The binder, a nanobody, covered a patch of the acyl-coenzyme A thioesterase THEM4 from Bacillota where the end of a helix meets several strands and a nearby loop. Exposed backbone there lay among greasy, aromatic and charged side chains. All structures and binding effects below came from computation, so experiments could tell a different story.

Target sequence: MELSYDHYCFGCGEHNPHGLKLKFTYDGTNIKTTFVPGEVHQGYPGIMHGGITSTILDEVMSRCINVLGYIAVTARLEVRFRESIPLHTPVTFEAWIVNRKRNLVDTEARALLSDGKVVAEAQGRFVIIQEQSSPTGHPQQT

Starting nanobody: DVQLQESGGGLVQAGGSLRLSCAASGSIDSFFLMGWWRQAPGKEREFVARISDIGIIYLADSVKGRFTISIDSAENTLALQMNRLKPEDTAVYYCFALNDSRYWGQGTQVTVSS

Folding the sequences together gives this model.
């Protein structure tokens, strides 16, 4: 269980009744999450709102930095929307770190349908503002 | 510009141990992230272990409890201690580092005989 510090976060908050309730996996390189948009996430009828897509892309990119022990804020987010995303269709979001220079961390992400088709892409630049506080859940505790 | 060179691979019987080392041409403490990936013939490269610049370690489930990753700043190396080796661990092991760019070593062969 990683790094959900806010039960009310729109992206990953378990207790936000309007939240996306994203759950993440990490394979040592990439953060992934799968999201199935419903009626409350639509923009044009039958199609997921691009703002929701952008929110998930931002969330997976920031998580890449959080799993390394840092808190970072988004300084730049650029999204290319390649295809409309139908409602009720599972979409996999995947993100990774490209580089780091001082406090700046560049990331990339993409959204894919189950057949591997890329429907959106993103680039992010994040600013590390501090190391995470770890009063509990330290890796060395066990 | 950064060069990574692995060493310590070889042939070992199942249940044995090996220690891999990765030497870096620059200071090993300058990397945001370092780690080990491996590739068996006909398979995709897979994650083994990584360590961040502040010491946060993550191990693949298949090696957890058997492998240990560490940085030796005095020797300027990244190490992978591999214990209780299995034939399934047979692969080329690659050192990986990230800071201003992504860097890969050329790999070292590990072969575990049954």
């Amino acid at each position: 269980m990683e790094l959900s510090y806010d039960h009310y976060c729109f992206g990953c908050g378990e207790h936000n009744p309007h939240g996306l309730k994203l759950k993440f996996t990490y394979d040592g390189t990439n953060i992934k999450t799968t999201f199935v948009p419903g009626e409350v996430h639509q923009g044009y009828p039958g199609i997921m709102h691009g703002g929701i897509t952008s929110t998930i892309l931002d969330e997976v990119m920031s998580r890449c930095i959080n799993v390394l022990g840092y808190i970072a804020v988004t300084a730049r987010l650029e999204v290319r929307f390649r295809e409309s995303i139908p409602l009720h269709t599972p979409v996999t979001f995947e993100a990774w770190i490209v580089n780091r220079k001082r406090n700046l961390v560049d990331t990339e992400a993409r959204a894919l349908l189950s057949d591997g088709k890329v429907v959106a892409e993103a680039q992010g630049r994040f600013v590390i503002i501090q190391e995470q506080s770890s009063p509990t859940g330290h890796p060395q505790q066990t | 510009d950064v060069q990574l060179q692995e060493s310590g691979g070889g042939l070992v019987q199942a249940g044995g141990s090996l220690r891999l080392s990765c030497a870096a041409s620059g200071s090993i403490d300058s990397f945001f992230l370092m780690g080990w990936w491996r590739q068996a013939p006909g398979k995709e490269r897979e994650f083994v272990a990584r360590i961040s610049d502040i010491g946060i370690i993550y191990l693949a489930d298949s090696v957890k409890g058997r492998f240990t990753i560490s940085i030796d700043s005095a020797e300027n190396t990244l190490a992978l201690q591999m214990n209780r080796l299995k034939p399934e661990d047979t692969a080329v092991y690659y050192c990986f580092a990230l800071n201003d760019s992504r860097y890969w070593g050329q790999g070292t062969q590990v072969t575990v005989s049954s």

Residues are numbered sequentially along each chain, not by an antibody scheme. Changes were always made to the binder, and each variant was compared with the best one so far, called the working design.

## Variant 1: F32Y and I56V

For the binder carrying F32Y and I56V, the predicted association with the target was strongly disfavored relative to the working design. Binder F32, in CDR1, had rested against target L68, Y70, R100, V105 and I128, while binder I56, in CDR2, leaned on target L68. The variant could not be placed reliably, leaving no new contacts to inspect. An added hydroxyl may suit that largely greasy site poorly, and valine may fall short of L68, but neither change was tested alone.

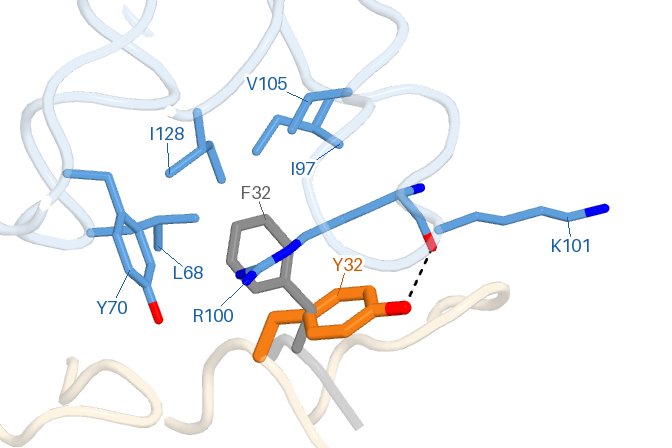
F32Y is shown near target L68, Y70, R100, V105 and I128, with the old side chain gray, the new one orange and target residues blue. Here and below, any dashes link polar atoms that lie close in one sampled model; the description keeps to bonds found in a majority of the models.

## Variant 2: S30D

S30D probably made no real difference to predicted binding. Neither serine nor aspartate at this CDR1 position kept a lasting contact with the target, so the added negative charge apparently had nothing to pair with or disturb. The working design kept serine.

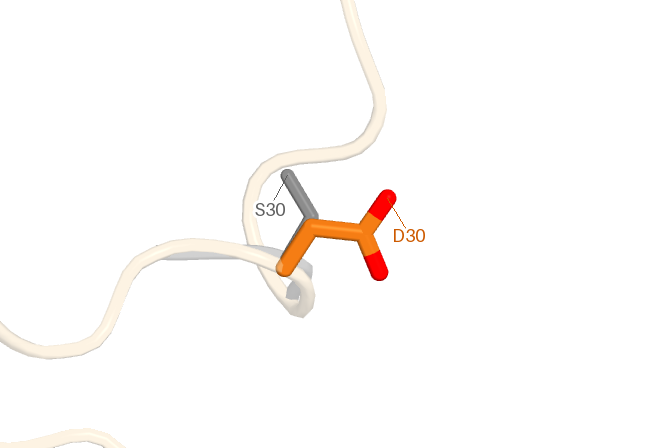
S30D is shown with no target residue near enough to draw.

## Variant 3: I56Y and L98Y

I56Y with L98Y in the binder was expected to lower affinity for the target sharply. Binder I56 had touched target L68, and binder L98, in CDR3, had lain against target I97 and N99. No dependable binding arrangement emerged with the tyrosines. Swapping aliphatic side chains for larger, polar-tipped rings could have crowded either spot, though the pair did not reveal which mattered.

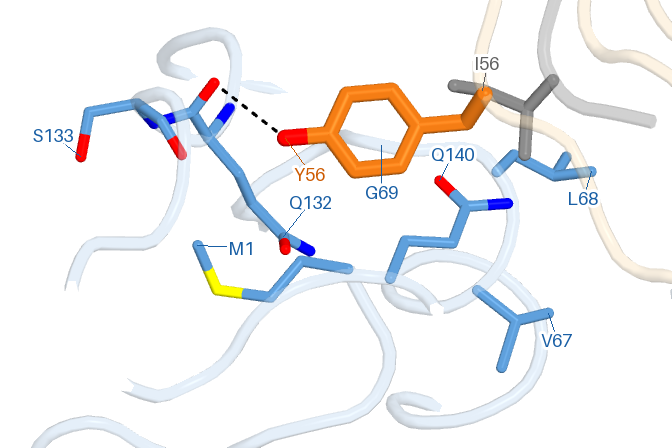
I56Y is shown with target residues including V67, L68 and G69.

## Variant 4: F31L

For the F31L variant, the computed binding affinity held about steady. Binder F31, in CDR1, had no persistent contact with the target, and leucine gained none. In this setting the position seemed indifferent to the choice between these hydrophobic side chains, and the change was not kept.

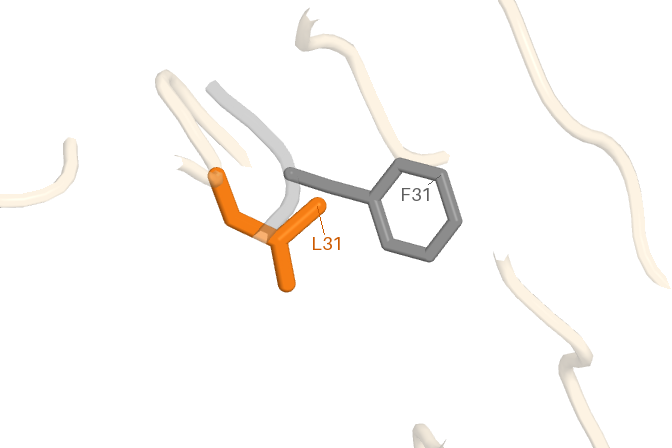
F31L is shown with no target residue within drawing range.

## Variant 5: S52K

S52K came next, and the predicted call was greatly reduced binding. Binder S52, in CDR2, had nestled against target L68 at the end of the helix. With lysine, the complex had no trustworthy structure. The likely explanation was that a long, charged side chain could not fit where a small one had closely approached a leucine.

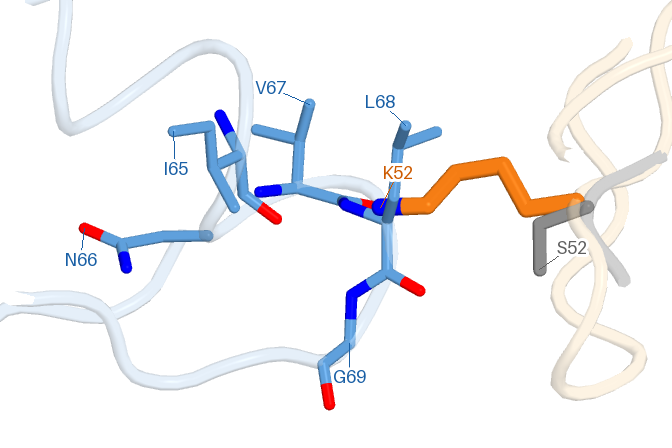
S52K is laid onto the earlier design's pose, near target I65, N66, V67, L68 and G69.

## Variant 6: Y58S and L98S

For the binder carrying Y58S and L98S, the modelled association was heavily disfavored against the working design. Binder Y58, in CDR2, had covered target Y26 and G28 and hydrogen-bonded to the Y26 backbone. Binder L98 had supplied the contact with target I97 and N99. Serine offers little nonpolar surface and cannot reach as far as either, which plausibly explains why no convincing complex formed. The loss could not be divided between the changes.

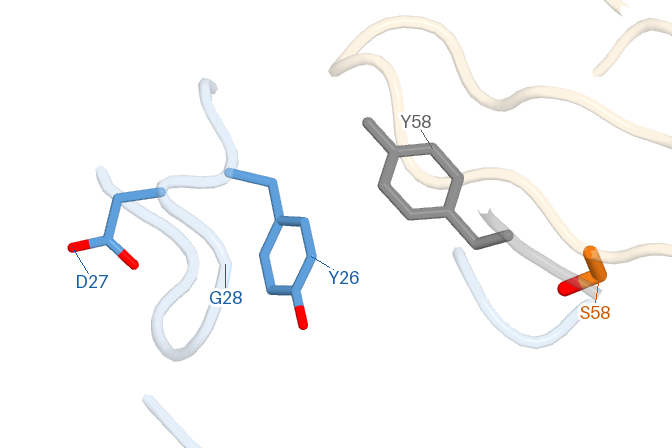
Y58S is shown beside target Y26, D27 and G28.

## Variant 7: R50Y

R50Y probably impaired binding severely, going by the prediction. Binder R50, in CDR2, had bridged the target's loop and helix: it hydrogen-bonded to Y26 and the V67 backbone while lying against Y26 and L68. The tyrosine version found no reliable placement. Arginine has a flexible stem and a tip with several hydrogen-bond donors, a combination that a rigid ring with one hydroxyl presumably could not replace.

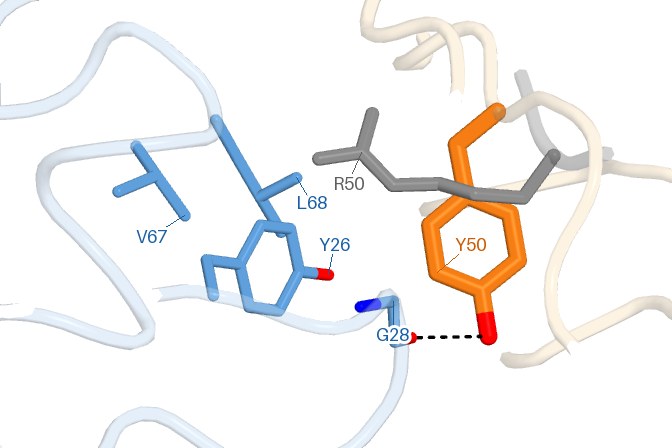
R50Y is shown among target Y26, G28, V67 and L68.

## Variant 8: L98T

L98T in the binder was expected to lower affinity by a wide margin. Leucine's contact with target I97 and N99 gave way to an uncertain complex, and this time position 98 had changed alone. Threonine is shorter, more polar and branched near the backbone, so it may have covered the strand poorly. Together with the tyrosine and serine variants, this suggested a need for leucine's particular size and greasiness, though those earlier variants each carried another change.

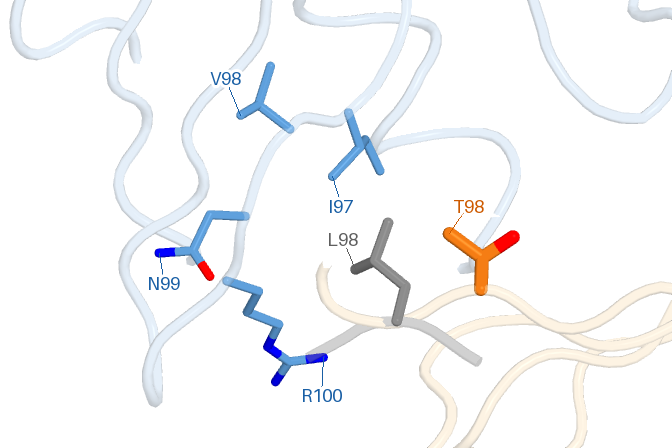
L98T is shown alongside target I97, V98, N99 and R100.

## Variant 9: S52G and D100L

For the S52G and D100L variant, the predicted affinity declined steeply. Binder D100, in CDR3, had only grazed target N99, R100 and K101, and leucine there settled against K101. Glycine at binder position 52, however, merely brushed target L68.

The losses also spread to unchanged residues. Binder R50 gave up its contact with target L68 and its hydrogen bond to the V67 backbone, and binder Y58 lost its bond to the target Y26 backbone. Glycine may have loosened CDR2, or removing a negative charge near the target's basic residues may have shifted the binder. Either way, the new contact did not make up the difference.

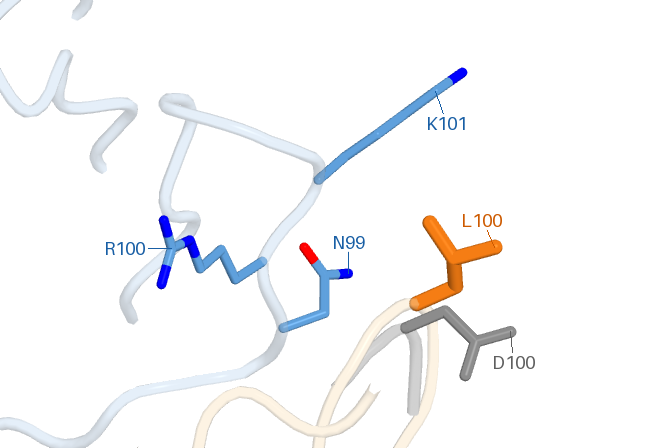
D100L is shown near target N99, R100 and K101.

## Variant 10: F32E

With F32E, the predicted call was much weaker binding. Phenylalanine's contacts with target L68, Y70, R100, V105 and I128 were replaced by no credible binding arrangement. Glutamate might look like a partner for target R100, but most of the surrounding surface was hydrophobic. Stripping water from a charge there probably cost more than any salt bridge could return.

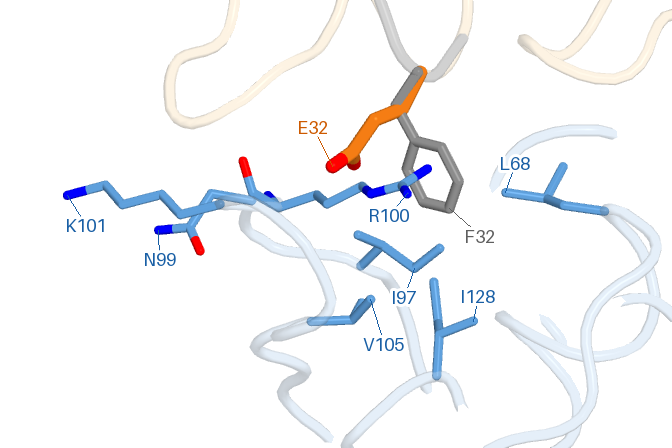
F32E is laid onto the earlier design's pose, with target residues including L68, I97, R100, V105 and I128.

## Variant 11: I54F

For the binder carrying I54F, the computed association was far less favorable than for the working design. Binder I54, in CDR2, had fitted against target G69, Y70 and E131, whereas the phenylalanine variant could not be positioned with any certainty. Both side chains are hydrophobic, so shape was the likelier issue: a broad, flat ring may not sit where a compact, branched group did.

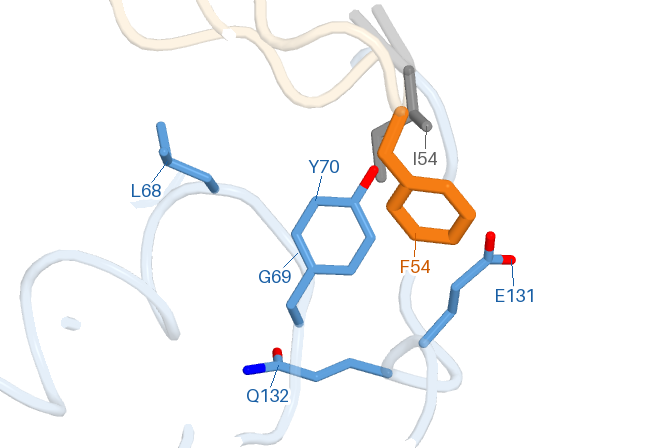
I54F is shown with target L68, G69, Y70, E131 and Q132.

## Variant 12: S101A and R102K

S101A with R102K probably improved binding, according to the prediction. In CDR3, alanine at binder position 101 skimmed target N99 just as serine had. Binder R102 had hydrogen-bonded to the target I97 backbone, while lysine kept the positive charge but only lightly touched target W96, I97 and V98. These contacts did not explain the gain, and neither change could be credited separately. Both entered the working design.

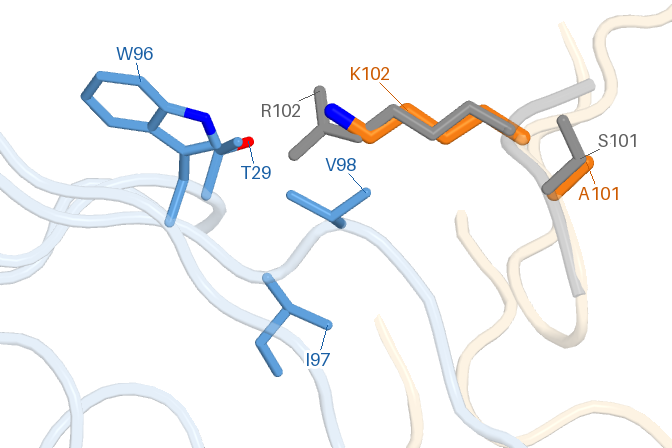
R102K, made together with S101A, is shown near target T29, W96, I97 and V98.

## Variant 13: L33N

L33N in the binder was expected to lower affinity for the target. Binder L33, in CDR1, had made only glancing contact with target L68, and asparagine actually sat against it more fully. An amide pressed against leucine finds no hydrogen-bond partner in that side chain, so the closer contact may have been a poor chemical match. Leucine stayed.

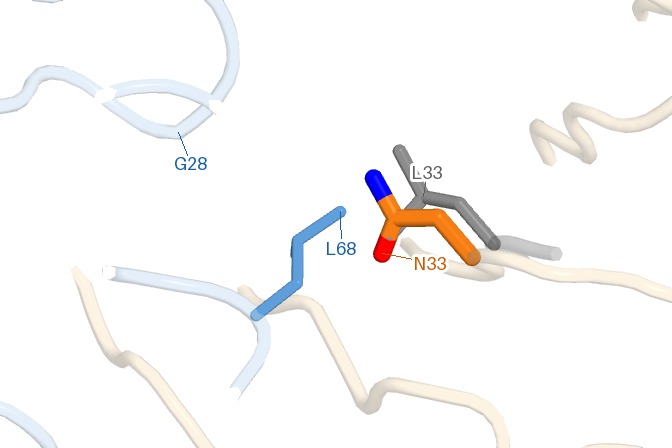
L33N is shown near target G28 and L68.

## Variant 14: F32L

For the F32L variant, the modelled affinity improved. Like phenylalanine, leucine contacted target L68, Y70 and R100, but it traded V105 and I128 for I97. The site evidently did not require an aromatic ring. A smaller, wholly nonpolar side chain may have settled more comfortably, a reading consistent with the poor predictions for glutamate and for the tyrosine-containing pair. F32L was carried forward.

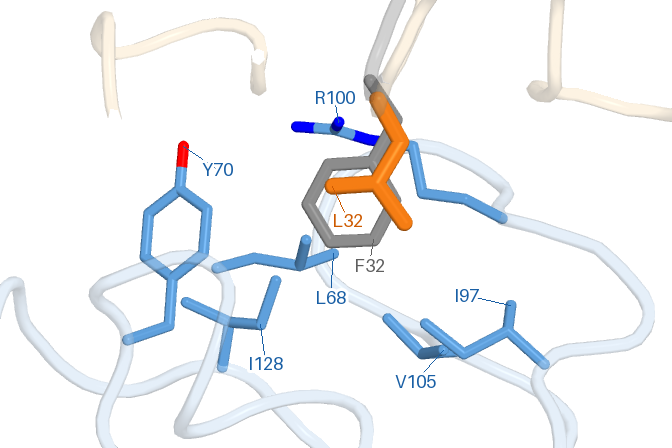
F32L is shown among target L68, Y70, I97, R100, V105 and I128.

## Variant 15: F31L

F31L was tried again, now alongside F32L, S101A and R102K, and the predicted call was enhanced binding. Binder F31 had been just grazing target R100, whereas L31 hydrogen-bonded to it through its own backbone. Neighboring binder S30 also came to rest against target R100 and bonded to the backbone of target R102.

Since leucine's side chain did not make these bonds, it probably helped by letting CDR1 shift. The same change had been neutral in variant 4, so its value appeared to depend on the changes adopted since, perhaps the adjacent F32L. It was kept.

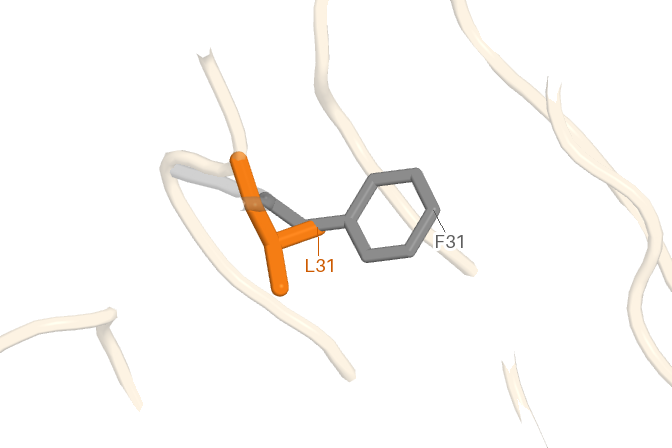
F31L is shown with no target residue close enough to appear.

The best design overall carried F31L, F32L, S101A and R102K. It was predicted to bind far better than the starting nanobody, with a confidently modelled interface.

Final nanobody: DVQLQESGGGLVQAGGSLRLSCAASGSIDSLLLMGWWRQAPGKEREFVARISDIGIIYLADSVKGRFTISIDSAENTLALQMNRLKPEDTAVYYCFALNDAKYWGQGTQVTVSS

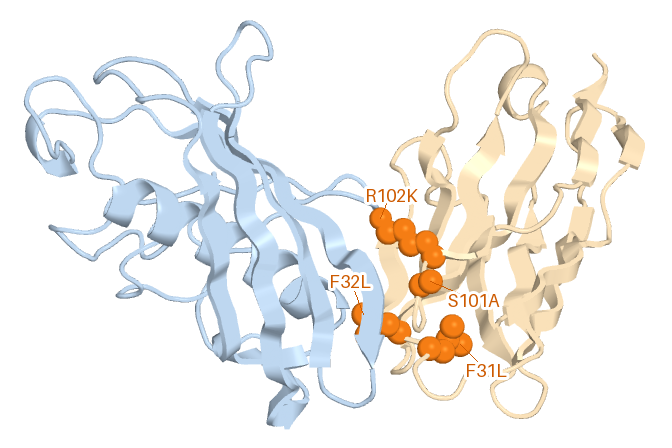
The whole final complex is shown with the target pale blue, the binder pale orange and the side chains that differ from the start as orange spheres.

For this target, the predictions favored nonpolar side chains of moderate size around L68 and I97. That meant leucine at binder positions 32, 33 and 98, and isoleucine at 54 against target G69 and Y70. Binder I56 also covered target L68, though it was never changed alone. Position 52 appeared to need a small residue such as serine, which in the final model hydrogen-bonded to the target L68 backbone.

The favored polar contacts relied heavily on target backbone. Binder R50 reached target V67 and Y26, binder Y58 bonded to Y26, and binder K102 bonded to I97 in the final model. Target R100 was held by the backbones of binder L31 and N99 and by a salt bridge from binder D53, although D53 and N99 were never varied.

The predictions argued against charge at binder positions 32 and 52, aromatic rings at 50 and 54, and small polar residues at 33 and 98. They favored keeping CDR2 intact and adjusting CDR1 and the end of CDR3 conservatively, with a neutral change worth retesting once its surroundings had changed.